# Substitutions in a minibinder against a bacterial SET domain methyltransferase

The target is a bacterial SET domain-containing protein-lysine N-methyltransferase.

Target sequence: MRRPVLPVRRFLSVRRSGIHGRGVYARAPIPEETRIVEYRGERITTAEAERRYPDDFTGVHHTFLFAVDDDTMIDAAFGGNLARWINHSCDPNCEVVEEDGRLFIESIRDIEPGEELAYDYNYILPQRHTAKMKRRFPCHCGAPACRGTILGNKR

Starting binder sequence: GIKRLKDKVEKVLAEFGGPQLLRFLQIVKSKNGLLVVVFFSEKASEDFVEKLLRVLVEEGATVKVRGPSEEKTERYKRILRELEEEYRR

Structure prediction before any mutation:
Amino acid sequence: MRRPVLPVRRFLSVRRSGIHGRGVYARAPIPEETRIVEYRGERITTAEAERRYPDDFTGVHHTFLFAVDDDTMIDAAFGGNLARWINHSCDPNCEVVEEDGRLFIESIRDIEPGEELAYDYNYILPQRHTAKMKRRFPCHCGAPACRGTILGNKR
Amino acid sequence: GIKRLKDKVEKVLAEFGGPQLLRFLQIVKSKNGLLVVVFFSEKASEDFVEKLLRVLVEEGATVKVRGPSEEKTERYKRILRELEEEYRR
Repeated sequence: MRRPVLPVRRFLSVRRSGIHGRGVYARAPIPEETRIVEYRGERITTAEAERRYPDDFTGVHHTFLFAVDDDTMIDAAFGGNLARWINHSCDPNCEVVEEDGRLFIESIRDIEPGEELAYDYNYILPQRHTAKMKRRFPCHCGAPACRGTILGNKR
Repeated sequence: GIKRLKDKVEKVLAEFGGPQLLRFLQIVKSKNGLLVVVFFSEKASEDFVEKLLRVLVEEGATVKVRGPSEEKTERYKRILRELEEEYRR
């Protein structure tokens, strides 16, 4: 844990999102290239994740799973923190960075107070990205270049 | 970056017959580049596995791989290791 995160209570709040559900907002200025918060949760095996979520193992918005290697997932539904409420945007102000098996939310531009934190989820699902699948995983980020879905680009 | 890699992955999927070949694929930025975690389904041929892993290695990603069984996982990890040796030079 060489780079510290921000004092979360001073810099972040969770409230109703203009994008979807709950969201995370800056309470104070956050400069570009800041390590904001760790994505915390119970560390479980892939087998346990499959037992917990047999129909939604790849769960983009039904679960709070993140893989950190081929046999370890972070499940933020248990022991998670506010990072689990950070929404997707096609024009994000944050990104997820892996370091030594830990996941951190970091800013990629200056963030002003009142701005909602968001990162591009960048999932590739096991199914073609049909119109039906895109409607199942909508994106309401409001960005001019928004692709209308949190699913990645595809044909 | 991530978008470039995603496009190449989707091209390989299209070449080999579509989306059910993967259980999932996740791309995350790491301090040493990109980290890719990929789980292959039972429908993935070894030719598809080798082709996809080659694209990931060629793009310089750190790859963590699992197959539909422990036997397949060990085989795919061997393929990955051999590809990494090939491209490290």

All structures and outcomes described here are model predictions, and none has been measured by experiment.

Trial 1. I27L, in the binder's first strand, makes no appreciable difference to predicted binding. The isoleucine only grazes target N122, and the leucine grazes N122 and I124. These side chains are equal in size and similarly hydrophobic, and neither engages the target closely. The starting design remains the reference, the best design so far, on which each trial is built.

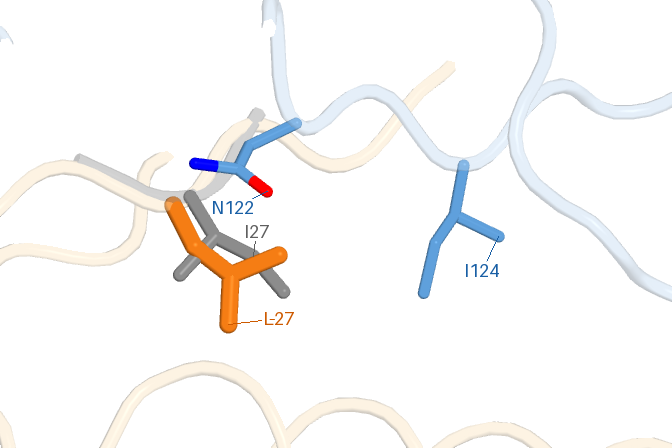
Binder substitution I27L beside target N122 and I124, with the old side chain in gray, the new one in orange and target residues in blue. Each close-up shows one of several predicted models, with close polar atoms joined by dashes; the text goes by what most predictions agree on, which may be fewer bonds.

Trial 2. R23Y and K29R in the first strand, together with V37L in the second, are predicted to weaken binding. Binder R23 forms a salt bridge with target E50, which the uncharged tyrosine gives up for glancing contact with I124, L125 and P126. R29 keeps the lysine's salt bridge to target E95 and gains a backbone hydrogen bond with V96, though it no longer rests against V97. L37 adds target V68 to the valine's contacts with A67 and D69. Elsewhere, binder R66 loses its salt bridge to target D70. The lost charge pairs are a plausible cause, but no substitution is tested separately. All three are dropped.

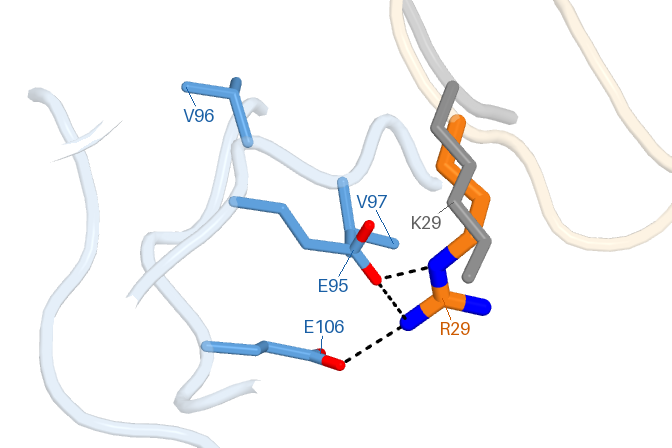
Binder substitution K29R with target E95, V96, V97 and E106.

Trial 3. With Q20K, in a binder loop, predicted binding stays about level. Glutamine and lysine make the same hydrogen bond to target P126, backbone to backbone. That bond needs no particular side chain, and the added charge finds no partner. The reference keeps Q20.

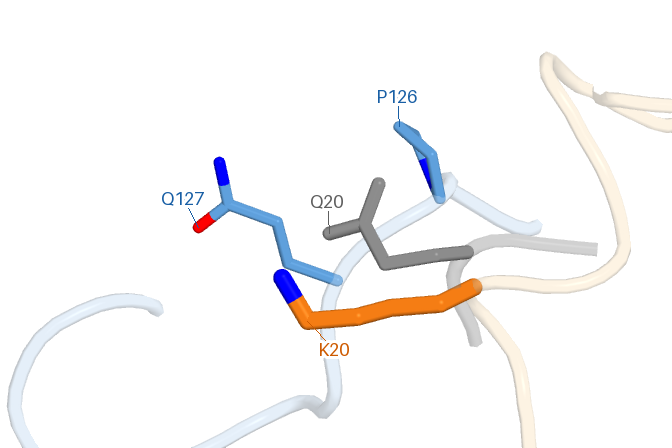
Binder substitution Q20K with target P126 and Q127.

Trial 4. L35Y, in the second strand, brings a predicted gain. The leucine lies against target E98. The tyrosine preserves that contact and also hydrogen-bonds to the backbone of target V68. A ring tipped with a hydroxyl can pack and reach a polar group at once, which probably explains the benefit. Nearby, binder K29 gains a backbone hydrogen bond with target V96, while K31 loses its own with E98. The Y35 design becomes the reference.

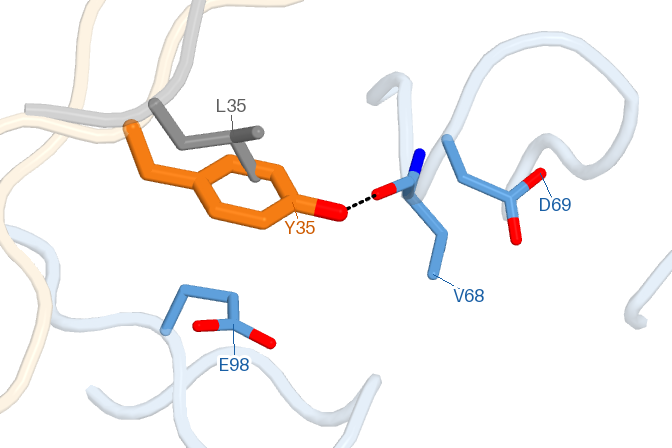
Binder substitution L35Y with target V68, D69 and E98.

Trial 5. The modelled interface deteriorates sharply with K29L, in the first strand. The leucine still lies against target E95 and V97 and keeps the backbone hydrogen bonds with V96 and E98, but it cannot form the lysine's salt bridge to E95. A new salt bridge between binder K31 and target D100 does not make up the difference. The inference is that position 29 needs its positive charge as well as its packing, and K29 stays.

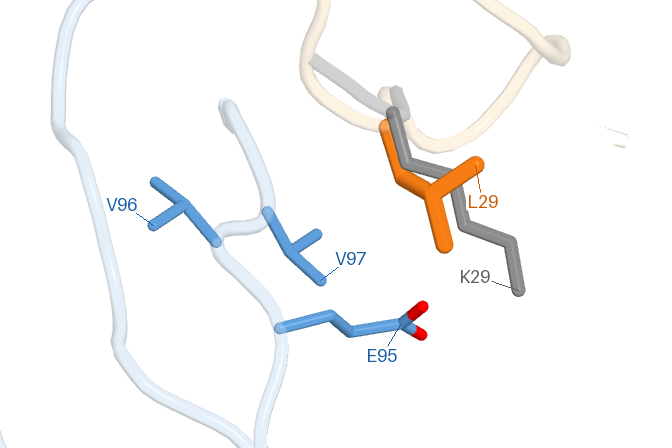
Binder substitution K29L with target E95, V96 and V97.

Trial 6. R66I, in the third strand, is expected to hurt binding. The arginine hydrogen-bonds to the backbone of target D70 and forms a salt bridge with D71. Isoleucine makes only nonpolar contact, with T46 and D70. A short hydrophobic side chain seems a poor match for this acidic target loop, so R66 is retained.

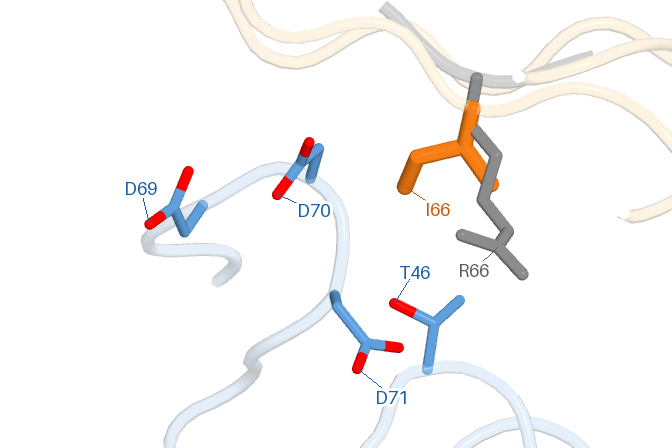
Binder substitution R66I with target T46, D69, D70 and D71.

Trial 7. F24L and K29R in the first strand, with K64H in the third, give a design that is predicted to bind better. The smaller L24 keeps contact with target A67, lets go of F57 and M73, and meets T58. R29 loses touch with target V97 but preserves the salt bridge to E95 and the backbone bonds to V96 and E98. H64 sits against target D69 and D70, as the lysine does. These contacts offer no clear reason for the gain, and it cannot be assigned to one substitution. K29R also appears in trial 2, so its presence alone does not decide the outcome. All three pass into the new reference.

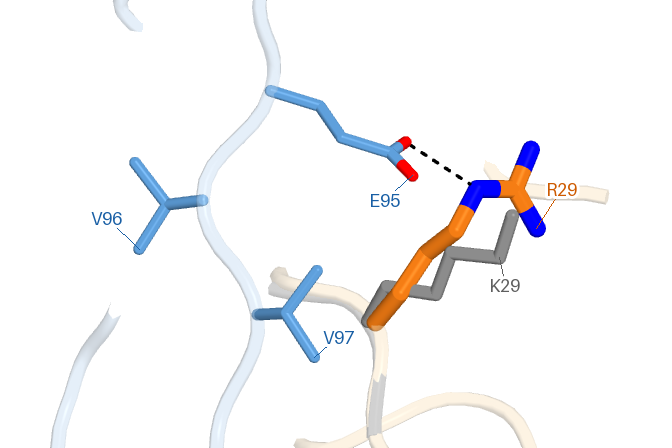
Binder substitution K29R with target E95, V96 and V97.

Trial 8. Q20G neither helps nor hurts predicted binding to any clear degree. In the current reference, this loop glutamine leans on target P126 and Q127, whereas glycine makes no lasting contact. Binder L25 also slips off target I124, while I27 gains a backbone hydrogen bond with Y123. Either these shifts offset one another or, as trial 3 also suggests, the side chain at 20 contributes little. The reference is unchanged.

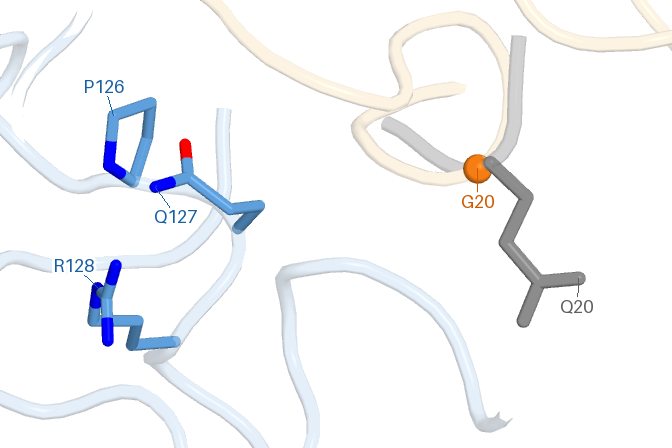
Binder substitution Q20G with target P126, Q127 and R128.

Trial 9. S30Y, in the loop after the first strand, produces a large predicted loss. Serine and tyrosine both touch target E98, and the contacts change too little to explain the result. One possibility is that a bulky ring is hard to accommodate right beside the stretch where the binder's backbone pairs with the target's. S30 is kept.

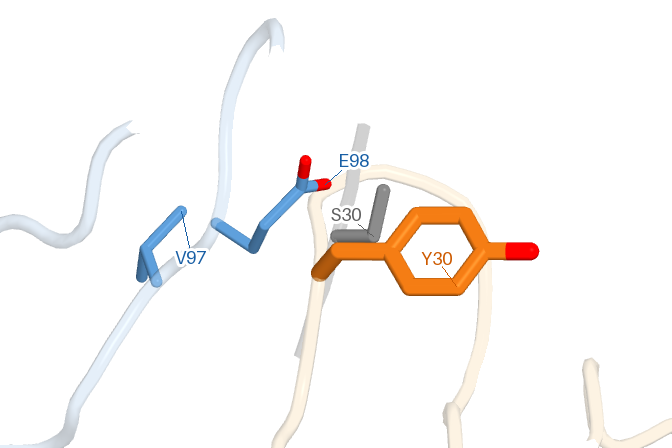
Binder substitution S30Y with target V97 and E98.

Trial 10. L13A, in the first helix, leaves predicted binding much as it is. The leucine only brushes target I124, and the alanine has no persistent contact with the target. Binder E10 also parts from target N153 without evident cost, suggesting that this part of the helix is peripheral to the interface. The substitution is not carried forward.

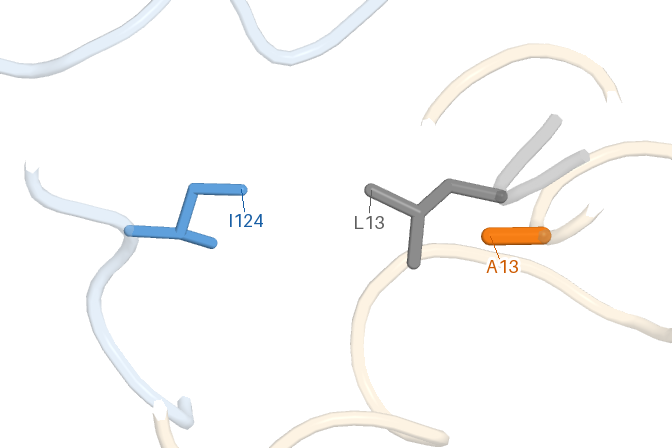
Binder substitution L13A with target I124.

Trial 11. R23H in the first strand, V37T in the second and K77Y in the third helix are together predicted to weaken binding greatly. H23 loses the arginine's salt bridge to target E50 and its contact with F57, and only skims T58 and P126. T37 keeps the valine's contacts with target A67 and D69 but brings a hydroxyl next to the nonpolar alanine. Y77 replaces a salt bridge to target D70 with a hydrogen bond and packing. As in trial 2, removing charges that pair with target carboxylates is a likely cause, though each substitution's share is unknown. The reference stands.

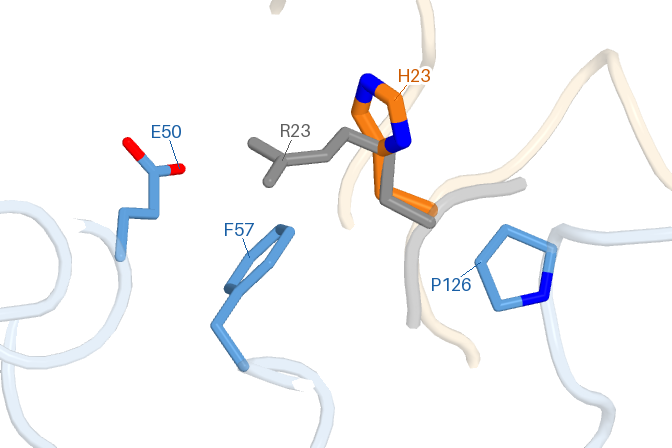
Binder substitution R23H with target E50, F57 and P126.

Trial 12. For K6Q, in the first helix, the prediction is essentially unchanged. The lysine sits near target R147, another positive charge. Glutamine removes that potential repulsion and only lightly touches target N122. The repulsion is presumably weak, as it often is between flexible side chains in water, and K6 remains.

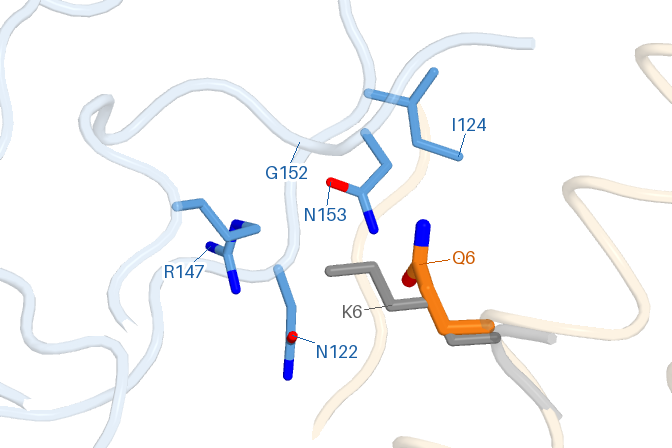
Binder substitution K6Q with target N122, I124, R147, G152 and N153.

Trial 13. Combining L22Y in a loop, R29F in the first strand and R66K in the third is expected to hurt binding severely. Position 22 stays marginal, shifting from the fringe of target residues 124 to 126 toward Y123 and Q127. F29 retains the packing against target E95 and the backbone bonds but loses the salt bridge, the same pattern as in trial 5. K66 keeps a positive charge yet lacks the arginine's hydrogen bond to the backbone of target D70. The changes at 29 and 66 could each contribute, and none of the three is adopted.

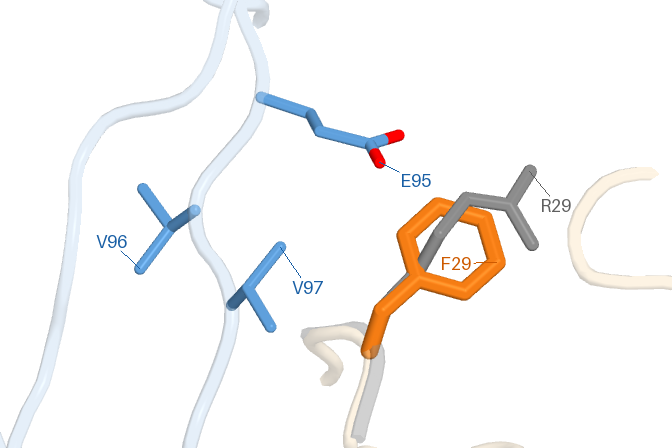
Binder substitution R29F with target E95, V96 and V97.

Trial 14. With R66H alone, the design is predicted to bind far worse. The histidine settles against target T46 and does not make the arginine's hydrogen bond to the D70 backbone. Binder F39 loses contact with D70 as well. Isoleucine, lysine and histidine all fail to reproduce this bond, which suggests that the position depends on arginine's reach and its hydrogen-bonding guanidinium group. R66 stays in the reference.

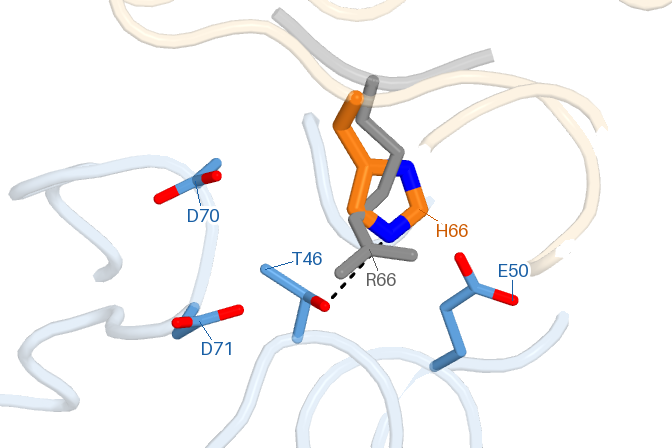
Binder substitution R66H with target T46, E50, D70 and D71.

Trial 15. E10D, L13R and A14Y, all in the first helix, yield no clear predicted gain or loss. The shorter D10 loosens the glutamate's contact with target N153. R13 gains packing and a hydrogen bond with target Q127, but places its charge near K154. Y14 has no stable contact, where the alanine just reaches target R155. Small effects may cancel, although trials 10 and 12 also suggest that these helix side chains matter little. The reference is retained.

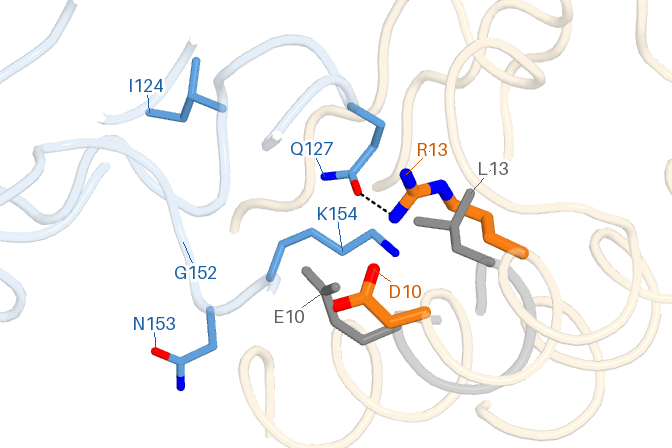
Binder substitutions E10D and L13R with target I124, Q127, G152, N153 and K154.

Trial 16. The modelled interface deteriorates when Q20M in the loop, L25R in the first strand and F39M in the second are combined. M20 extends the glutamine's contacts to target R128. R25 still lies against target I124 and adds a hydrogen bond to N122. M39 touches target T46, F57 and D70, as the phenylalanine does, while binder R23 loses contact with F57. The contacts do not readily explain the loss. A charge beside hydrophobic I124, or a flexible chain in place of a ring beside F57, may be responsible. These substitutions are set aside.

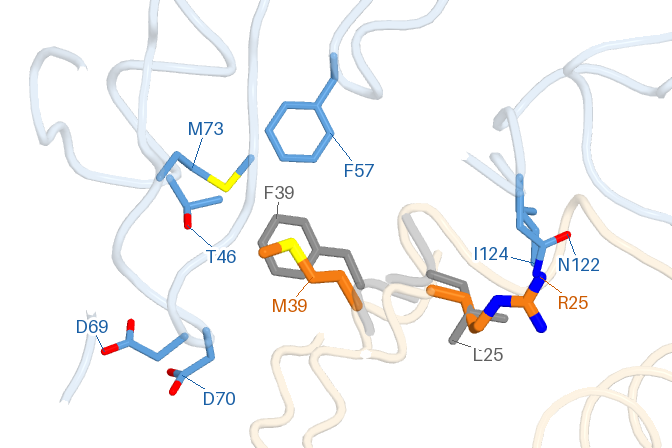
Binder substitutions F39M and L25R with target T46, F57, D69, D70, M73, N122 and I124.

The best design overall is the reference from trial 7, which carries F24L, K29R, L35Y and K64H. It is predicted to bind better than the starting design, and its interface is modelled with confidence.

Final binder sequence: GIKRLKDKVEKVLAEFGGPQLLRLLQIVRSKNGLYVVVFFSEKASEDFVEKLLRVLVEEGATVHVRGPSEEKTERYKRILRELEEEYRR

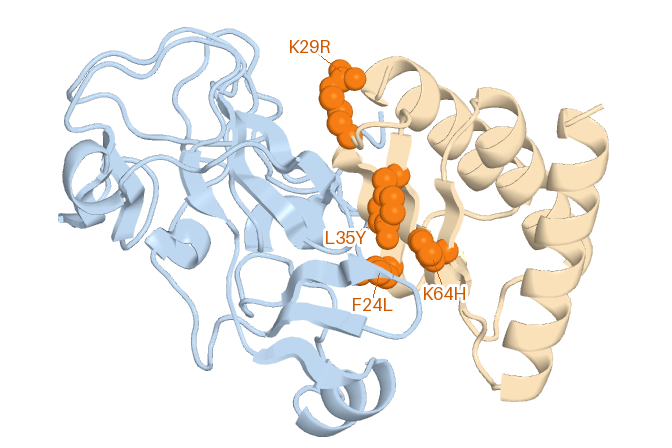
The whole final complex, with the target in pale blue, the binder in pale orange and the side chains that differ from the start as orange spheres.

For this target, the predictions favor a binder whose strands hydrogen-bond to the target's backbone and present positive side chains to its acidic patches. Binder position 29 pairs with the backbone of target V96 and E98, and calls for lysine or arginine to meet E95. Position 66 favors arginine, reaching the backbone of target D70. Position 35 favors tyrosine over leucine, apparently because it reaches the backbone of target V68 while resting against E98. Binder R23 and K77, opposite target E50 and D70, look worth keeping, though they are replaced only in combination with other residues.

The final model also places binder L24, Q26 and V37 against target A67, L25 against I124, V28 against V96, F39 against F57, and H64 against D69 and D70. Apart from Q26 and H64, these packing residues are hydrophobic, but none of their individual contributions is isolated. Binder positions 6, 13, 20 and 27 tolerate the single substitutions tried, with no predicted benefit. The predictions argue most clearly against a hydrophobic residue at 29, against giving up the arginine at 66, and against a bulky ring in place of the small serine at 30.